# Reading a nanobody interface on a TfoX N-terminal domain protein

The target is a TfoX N-terminal domain-containing protein from Terriglobia, and the sequence may cover just one domain.

Target sequence: MPNKKEYLEFVTDWLAPLGEISERGMMGGHVLYCDGVVFALVANNVLYLKADDVTRPRFEALGLGPFRPFPDNPGTMQFHLPPAEFFEDSEVMEEWGWAAVEVGRRAQAKRKPKGPRGRKKK

The site comprises the target's helical residues P17, R58, L62, E85, E91, V92, E94, E95, W96, W98 and A99, plus loop residues P83 and D89. The binder is a 117-residue nanobody.

Starting nanobody: DVQLVESGGGVVQPGGSLRLSCVASGYTVSFYSHGWYRQAPGKEREKVAHIFISGNTRYADSAKGRFTISRDESKNTVYLQMNSLRPEDTAAYYCRARDPLGRLEYWGQGTLVTVSS

Predicted structure:
Amino acid sequence: MPNKKEYLEFVTDWLAPLGEISERGMMGGHVLYCDGVVFALVANNVLYLKADDVTRPRFEALGLGPFRPFPDNPGTMQFHLPPAEFFEDSEVMEEWGWAAVEVGRRAQAKRKPKGPRGRKKK
Amino acid sequence: DVQLVESGGGVVQPGGSLRLSCVASGYTVSFYSHGWYRQAPGKEREKVAHIFISGNTRYADSAKGRFTISRDESKNTVYLQMNSLRPEDTAAYYCRARDPLGRLEYWGQGTLVTVSS
């Protein structure tokens, strides 16, 4: 099911305290960016937050399962459902949202710029 | 048996600085978010600074550029560095800890800051 425009607008508005939220369409969904950092995915009108080894235990402890729309495509398993409180309390949204943005920043740091020209950007 | 104990308040002249401390026991400070709040007599309590579990921070407009929230996991302590203090910063200051789901919330006893000319 494609993402509805009104759902994407709701999610973008809700996430706005984190920073400048933008989106990019991809097959079956949308990837969300905060100030140019990938931190979330929207698929089938459901928001998922980016996770890594630092944050995944918190999702797992709460039974917040990973995004697995295609059992034979494990490359999308690095995104997890937020807790229900995420949509009820903006402080909770920022708590989990910032954690996802930090996952995105750690992922960017691991993918250093190509070539010999290092950039001094943060 | 979570406990938060604030200290570092006192009387200071305008333009002065203070560092408030919030020593936590019963949990590790990096597992909860923390905020500093203040309440002047006859006024509503207001948030002045917040530090998320991620380490990201937020400040009220009245505190930006003057106050810094931080934490030191080795001392299990959250700090509020207050610079360029003004008489309107006079209040009781409270440390708050909150779990990631917002279900549990803990407060310290408070520490008094008086800025007088």
């Amino acid at each position: 099911m494609p993402n509805k425009k009104e759902y994407l607008e709701f999610v973008t508005d809700w996430l706005a305290p984190l920073g400048e939220i933008s989106e990019r369409g991809m097959m079956g969904g949308h990837v969300l960016y905060c100030d140019g950092v990938v931190f979330a995915l929207v698929a089938n009108n459901v928001l998922y937050l980016k996770a890594d080894d630092v944050t995944r235990p918190r999702f797992e402890a709460l039974g917040l399962g990973p995004f697995r729309p295609f059992p034979d495509n494990p490359g999308t398993m690095q995104f997890h459902l937020p807790p229900a409180e995420f949509f009820e309390d903006s402080e909770v949204m920022e708590e989990w949202g910032w954690a996802a943005v930090e996952v995105g920043r750690r992922a960017q740091a691991k993918r250093k710029p190509k070539g010999p020209r290092g950039r001094k950007k943060k | 048996d979570v406990q938060l104990v604030e200290s570092g308040g006192g009387v200071v002249q305008p333009g002065g600085s203070l560092r408030l401390s919030c020593v936590a026991s019963g949990y590790t400070v990096s597992f909860y978010s923390h905020g500093w709040y203040r309440q002047a007599p006859g006024k509503e309590r207001e948030k002045v600074a917040h530090i998320f579990i991620s380490g990201n921070t937020r400040y009220a407009d009245s505190a930006k550029g003057r106050f810094t929230i931080s934490r030191d996991e080795s001392k299990n302590t959250v700090y509020l560095q207050m610079n360029s203090l003004r008489p309107e910063d006079t209040a009781a200051y409270y440390c708050r800890a909150r779990d990631p789901l917002g279900r549990l919330e803990y407060w310290g006893q408070g520490t008094l800051v008086t800025v007088s000319s």

All structures and binding outcomes here are computed rather than measured. Numbering is sequential along each chain, with no antibody scheme. Each round mutates the incumbent, the best design so far, and is compared with it.

## CDR3 and its surroundings

Problem: What follows from G to E at binder position 102, in CDR3?

Solution: The modelled interface deteriorates sharply. Glycine only grazes target V92, and the variant cannot be placed reliably. Glutamate may be too bulky here, or unwelcome on an acidic surface.

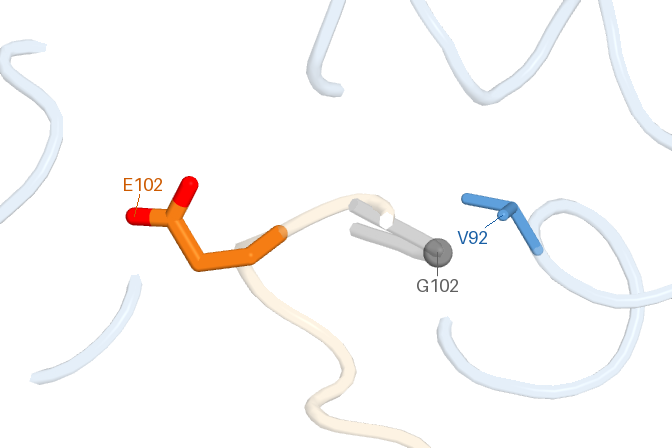
G to E at position 102 is overlaid on the earlier pose near target V92, with the old side chain gray, the new one orange and target residues blue. Dashes in these pictures mark polar contacts in a single prediction; the text counts only contacts that most of the models share.

Problem: How does S to N at position 54 (CDR2) fare with L to Y at 101 (CDR3)?

Solution: The predicted loss is large. Binder S54 brushes target E95 and W98, while L101 nestles against target L62, P83, E85 and W96. No dependable pose remains. Tyrosine may overfill that largely hydrophobic patch, though neither mutation is isolated.

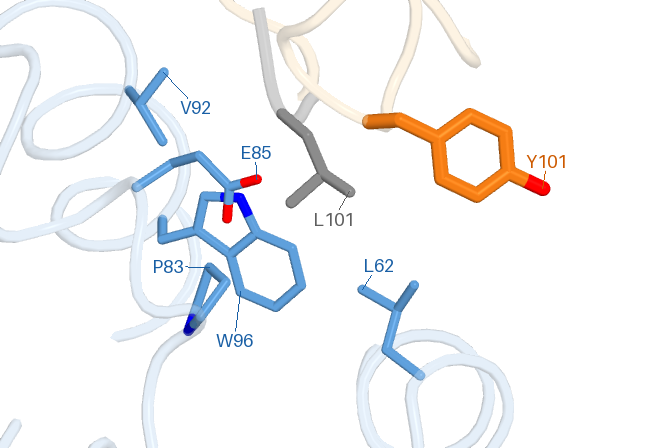
L to Y at position 101 is overlaid on the earlier pose beside target L62, P83, E85, V92 and W96.

Problem: What does R to D at CDR3 position 98 do?

Solution: It brings a heavy predicted loss. Arginine forms salt bridges with target D89 and E91, and the variant's placement is uncertain. Reversing the charge probably turns attraction into repulsion.

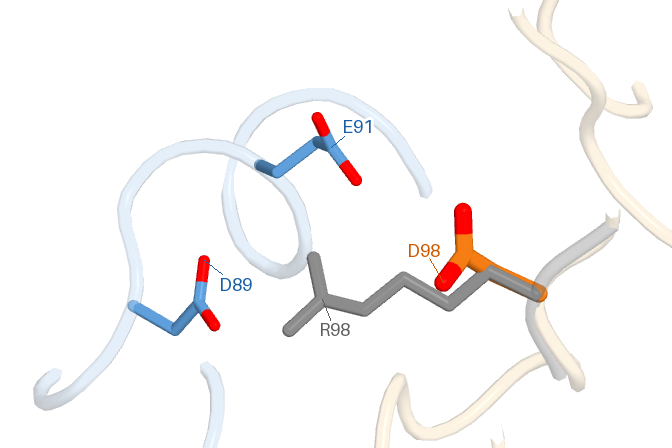
R to D at position 98 is overlaid on the earlier pose by target D89 and E91.

Problem: What about R to Q at position 98 with R to S at 103, both in CDR3?

Solution: The modelled interface deteriorates badly, leaving no trustworthy pose. Binder R98 pairs with target D89 and E91, and R103 with target E85. Neutral side chains cannot form those salt bridges, a likely cause.

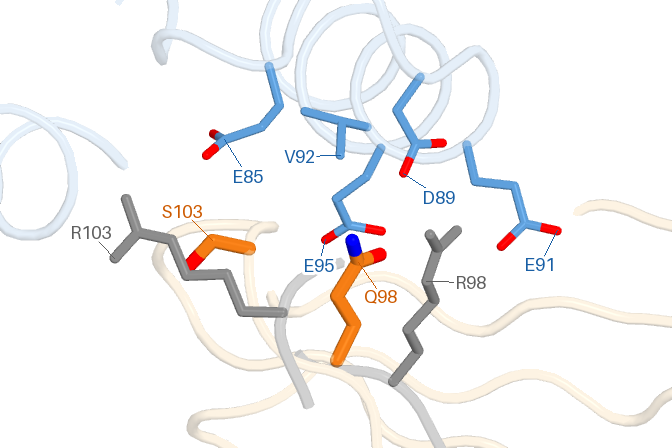
R to Q at position 98 and R to S at 103 appear with target E85, D89, E91, V92 and E95.

## CDR2 and neighbouring contacts

Problem: How do F to L at position 52 and I to T at 53 affect CDR2?

Solution: A large predicted loss results. Binder F52 rests on target E94, E95 and W98, while I53 touches E95 and hydrogen-bonds to it through the backbone. The variant finds no convincing pose, perhaps because both replacements offer less hydrophobic surface.

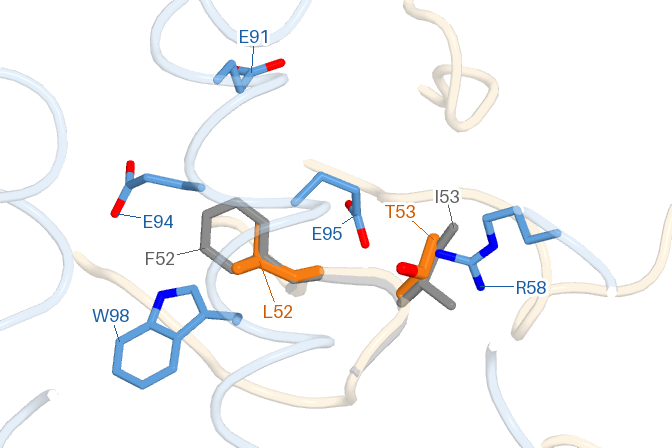
F to L at position 52 and I to T at 53 are overlaid on the earlier pose near target R58, E91, E94, E95 and W98.

Problem: What comes of I to E at position 53 with N to V at 56, both in CDR2?

Solution: The modelled interface improves, and this design becomes the incumbent. Binder E53 keeps the backbone hydrogen bond to target E95 and adds a salt bridge with target R58, despite lying near E95's like charge. V56 retains asparagine's contact with target W98 and also reaches target E102.

Elsewhere, binder S54 gains contact with target A99, while binder H50 loses its packing against target E91 and binder R58 its hydrogen bond to the backbone of target P17. The new charge pair and a greasier neighbour for W98 may both contribute.

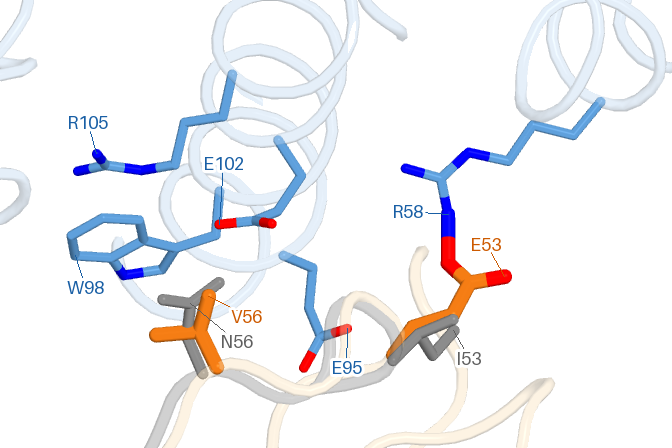
I to E at position 53 and N to V at 56 appear with target R58, E95, W98, E102 and R105.

Problem: What is the effect of R to K at CDR3 position 96?

Solution: The predicted loss is severe. Arginine forms a salt bridge with target E91, and the lysine variant has no reliable pose. Since the charge is unchanged, arginine's reach or broader hydrogen-bonding group may matter.

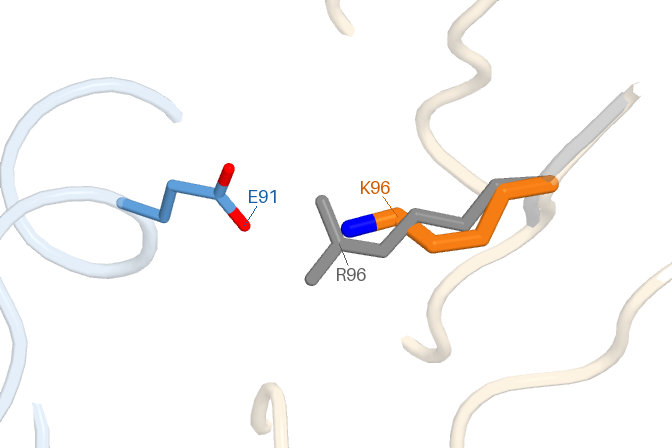
R to K at position 96 is overlaid on the earlier pose by target E91.

Problem: How does R to F at binder position 58 (CDR2) fare with G to V at 102 (CDR3)?

Solution: The modelled interface deteriorates steeply. In the incumbent, binder R58 lies against target W98 and G102 skims target V92. The variant cannot be positioned with confidence, and lost charge or crowding could each be responsible.

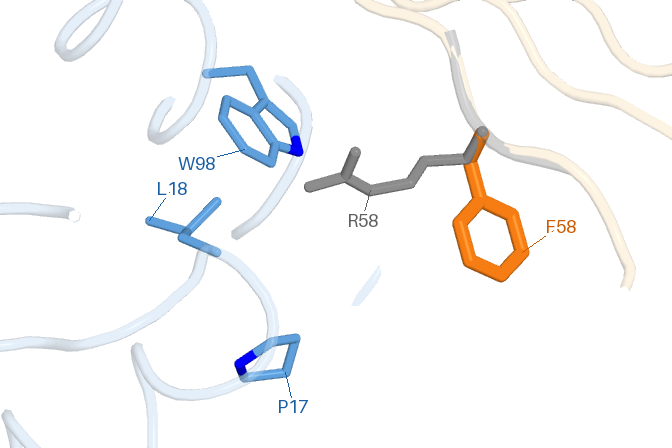
R to F at binder position 58 is overlaid on the earlier pose near target P17, L18 and W98.

Problem: What happens in CDR2 with F to L at position 52 and S to F at 54?

Solution: There is a predicted loss. Leucine keeps phenylalanine's contacts with target E95 and W98 but drops E94. Position 54 leaves target W98 and A99 for target V54, T55 and R58. Binder K47 also loses its salt bridge with target E91, and V56 its contact with W98, suggesting a shifted binder.

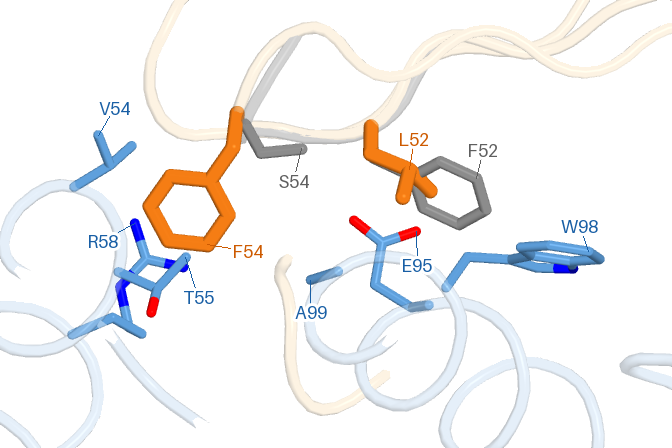
S to F at position 54 and F to L at 52 appear with target V54, T55, R58, E95, W98 and A99, the old binder laid onto the new pose.

Problem: What follows from S to V at position 54 (CDR2) with P to A at 100 (CDR3)?

Solution: A predicted gain makes this the incumbent. Binder V54, like serine, touches target W98 and A99, and A100 keeps proline's packing and backbone hydrogen bond with target W96. Binder R58 regains its bond to target P17, while binder V56 and R98 stop nestling against target E102 and E91, respectively. Valine may suit its nonpolar neighbours better, but the contacts do not settle which mutation helps.

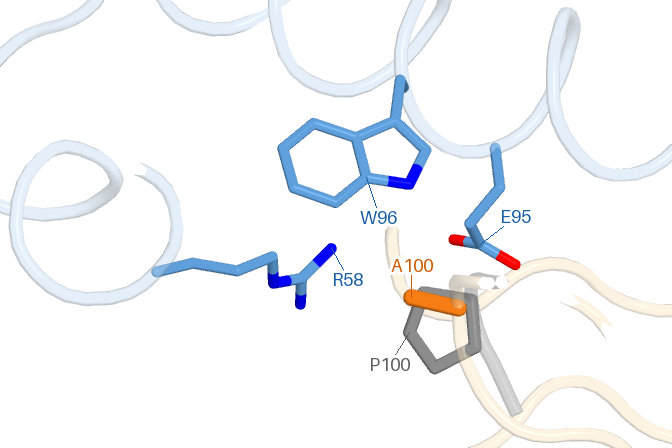
P to A at position 100 appears with target R58, E95 and W96.

Problem: How does CDR2 take H to R at position 50 with V to M at 56?

Solution: The modelled interface deteriorates greatly. Binder H50 only brushes target E91, and V56 leans on target W98. No credible pose emerges, so the longer side chains may not fit, even though arginine's charge complements E91.

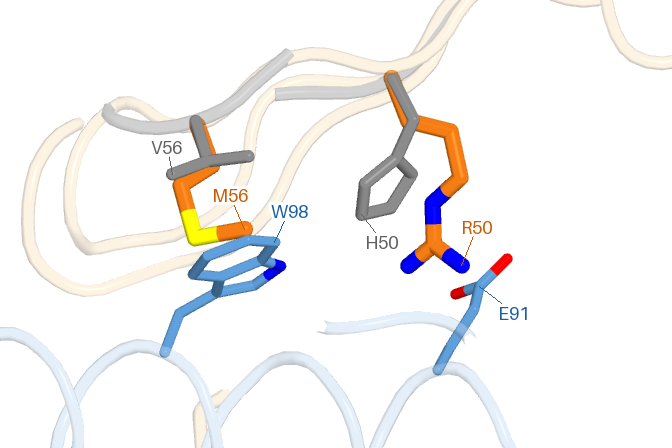
H to R at position 50 and V to M at 56 are overlaid on the earlier pose by target E91 and W98.

## CDR3 side chains

Problem: What results from L to I at position 101 with G to T at 102?

Solution: The outcome is a predicted loss. Isoleucine trades leucine's seat on target L62, P83, E85 and W96 for target R58. Threonine makes no lasting contact where glycine grazes target V92. Binder S33 and R98 gain polar contacts with target E95, but binder E53 loses its hold there. Branching near the backbone may reshape the loop.

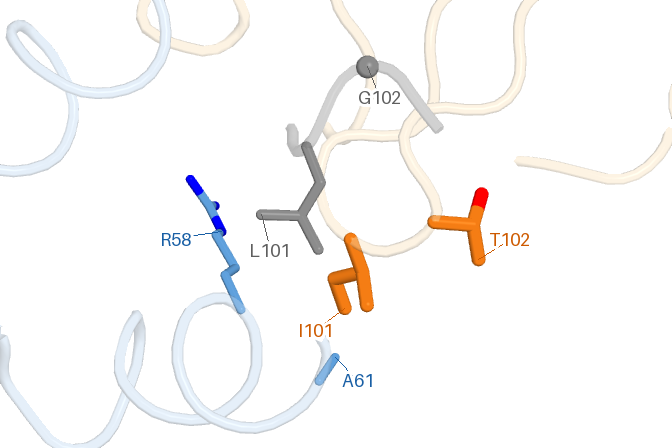
L to I at position 101 and G to T at 102 appear with target R58 and A61, the old binder laid onto the new pose.

Problem: What about R to D at position 96 with R to W at 98?

Solution: The predicted loss is large, with no dependable pose. Neither replacement can make the arginines' salt bridges, from position 96 to target E91 and from 98 to D89 and E91. Aspartate probably adds repulsion.

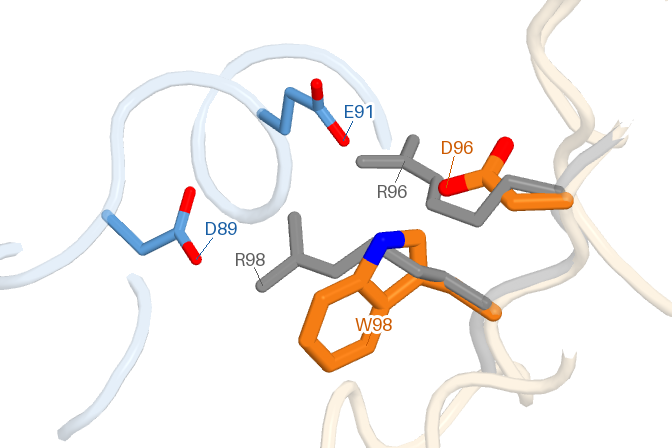
R to D at position 96 and R to W at 98 are overlaid on the earlier pose by target D89 and E91.

Problem: How does R to K at position 96 fare with L to Y at 101?

Solution: The modelled interface deteriorates drastically. Lysine keeps the salt bridge to target E91, so it can reach this partner. Tyrosine, however, leaves leucine's patch for target P57 and R58. Binder E53 loses its contacts with target E95, while binder S33 and H50 gain hydrogen bonds to target E95 and E91, respectively. Lysine fares badly alone too, so tyrosine cannot take all the blame.

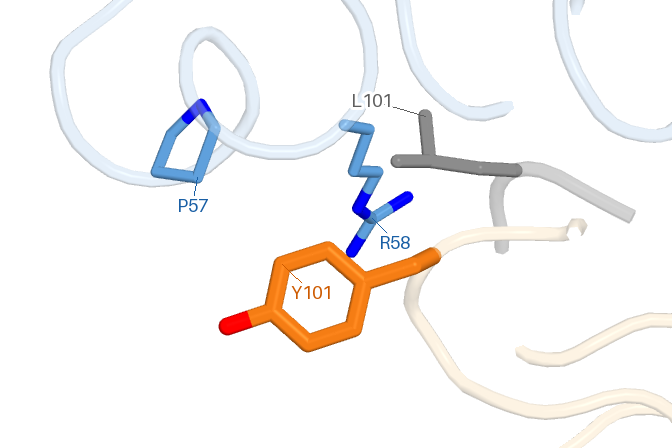
L to Y at position 101 appears with target P57 and R58, the old binder laid onto the new pose.

Problem: What comes of R to F at position 96 with R to Y at 103?

Solution: A major predicted loss follows. Phenylalanine gives up the salt bridge to target E91 and holds no steady contact. Tyrosine touches and hydrogen-bonds to target E85, apparently too little to replace the arginines' charge pairing.

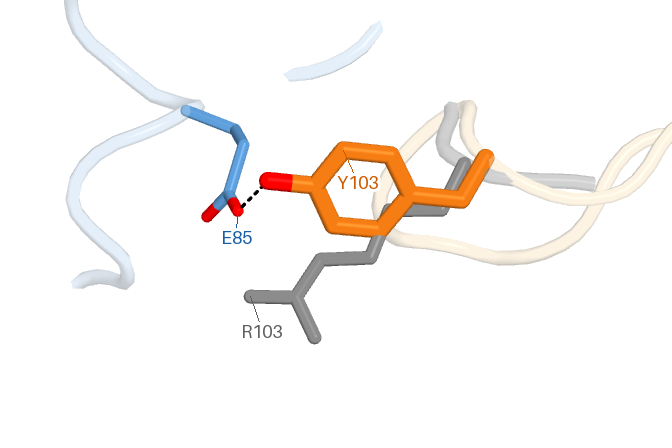
R to Y at position 103 appears with target E85.

## CDR1

Problem: What does F to R at position 31 do?

Solution: The modelled interface improves, giving a new incumbent. Phenylalanine has no lasting target contact, and arginine only grazes target R58, so the contacts do not explain the gain.

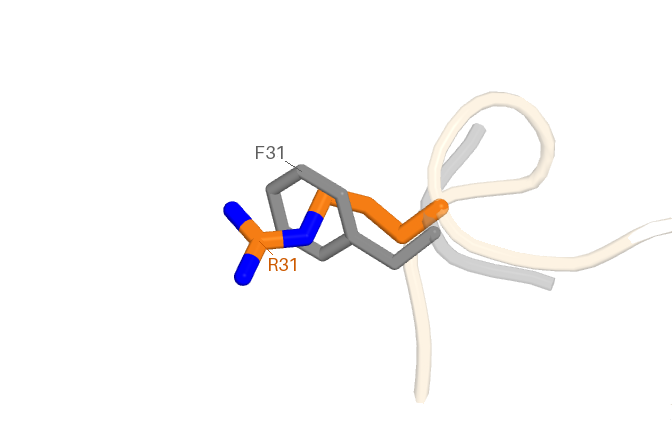
F to R at position 31 is shown, with no target residue close enough to draw.

## What this target wants

The best design carries R31, E53, V54, V56 and A100, and its confidently modelled interface is a large predicted gain over the start.

Final nanobody: DVQLVESGGGVVQPGGSLRLSCVASGYTVSRYSHGWYRQAPGKEREKVAHIFEVGVTRYADSAKGRFTISRDESKNTVYLQMNSLRPEDTAAYYCRARDALGRLEYWGQGTLVTVSS

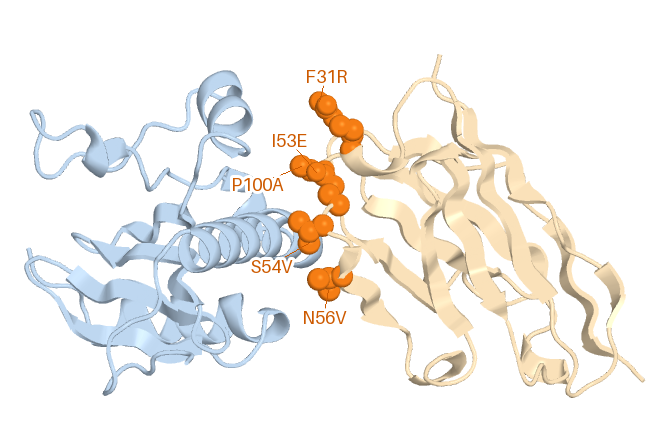
The whole final complex shows the target in pale blue, the binder in pale orange and side chains that differ from the start as orange spheres.

The predictions favor arginines at binder positions 96, 98 and 103, facing target E91, D89 and E85. Framework K47 also pairs with E91, while binder R58 pairs with target E94 and bonds to P17's backbone. Glutamate at 53 complements target R58.

Around target W98, they favor phenylalanine at 52 and compact valines at 54 and 56. Near target W96, they favor alanine at 100, leucine at 101 and glycine at 102. Arginine at 31 is favored for unclear reasons.

The predictions argue against replacing the CDR3 arginines, even with lysine at 96, and against enlarging G102. Swapping L101, shrinking F52 or lengthening positions 50 and 56 also looks unfavorable, although that evidence comes only from paired mutations.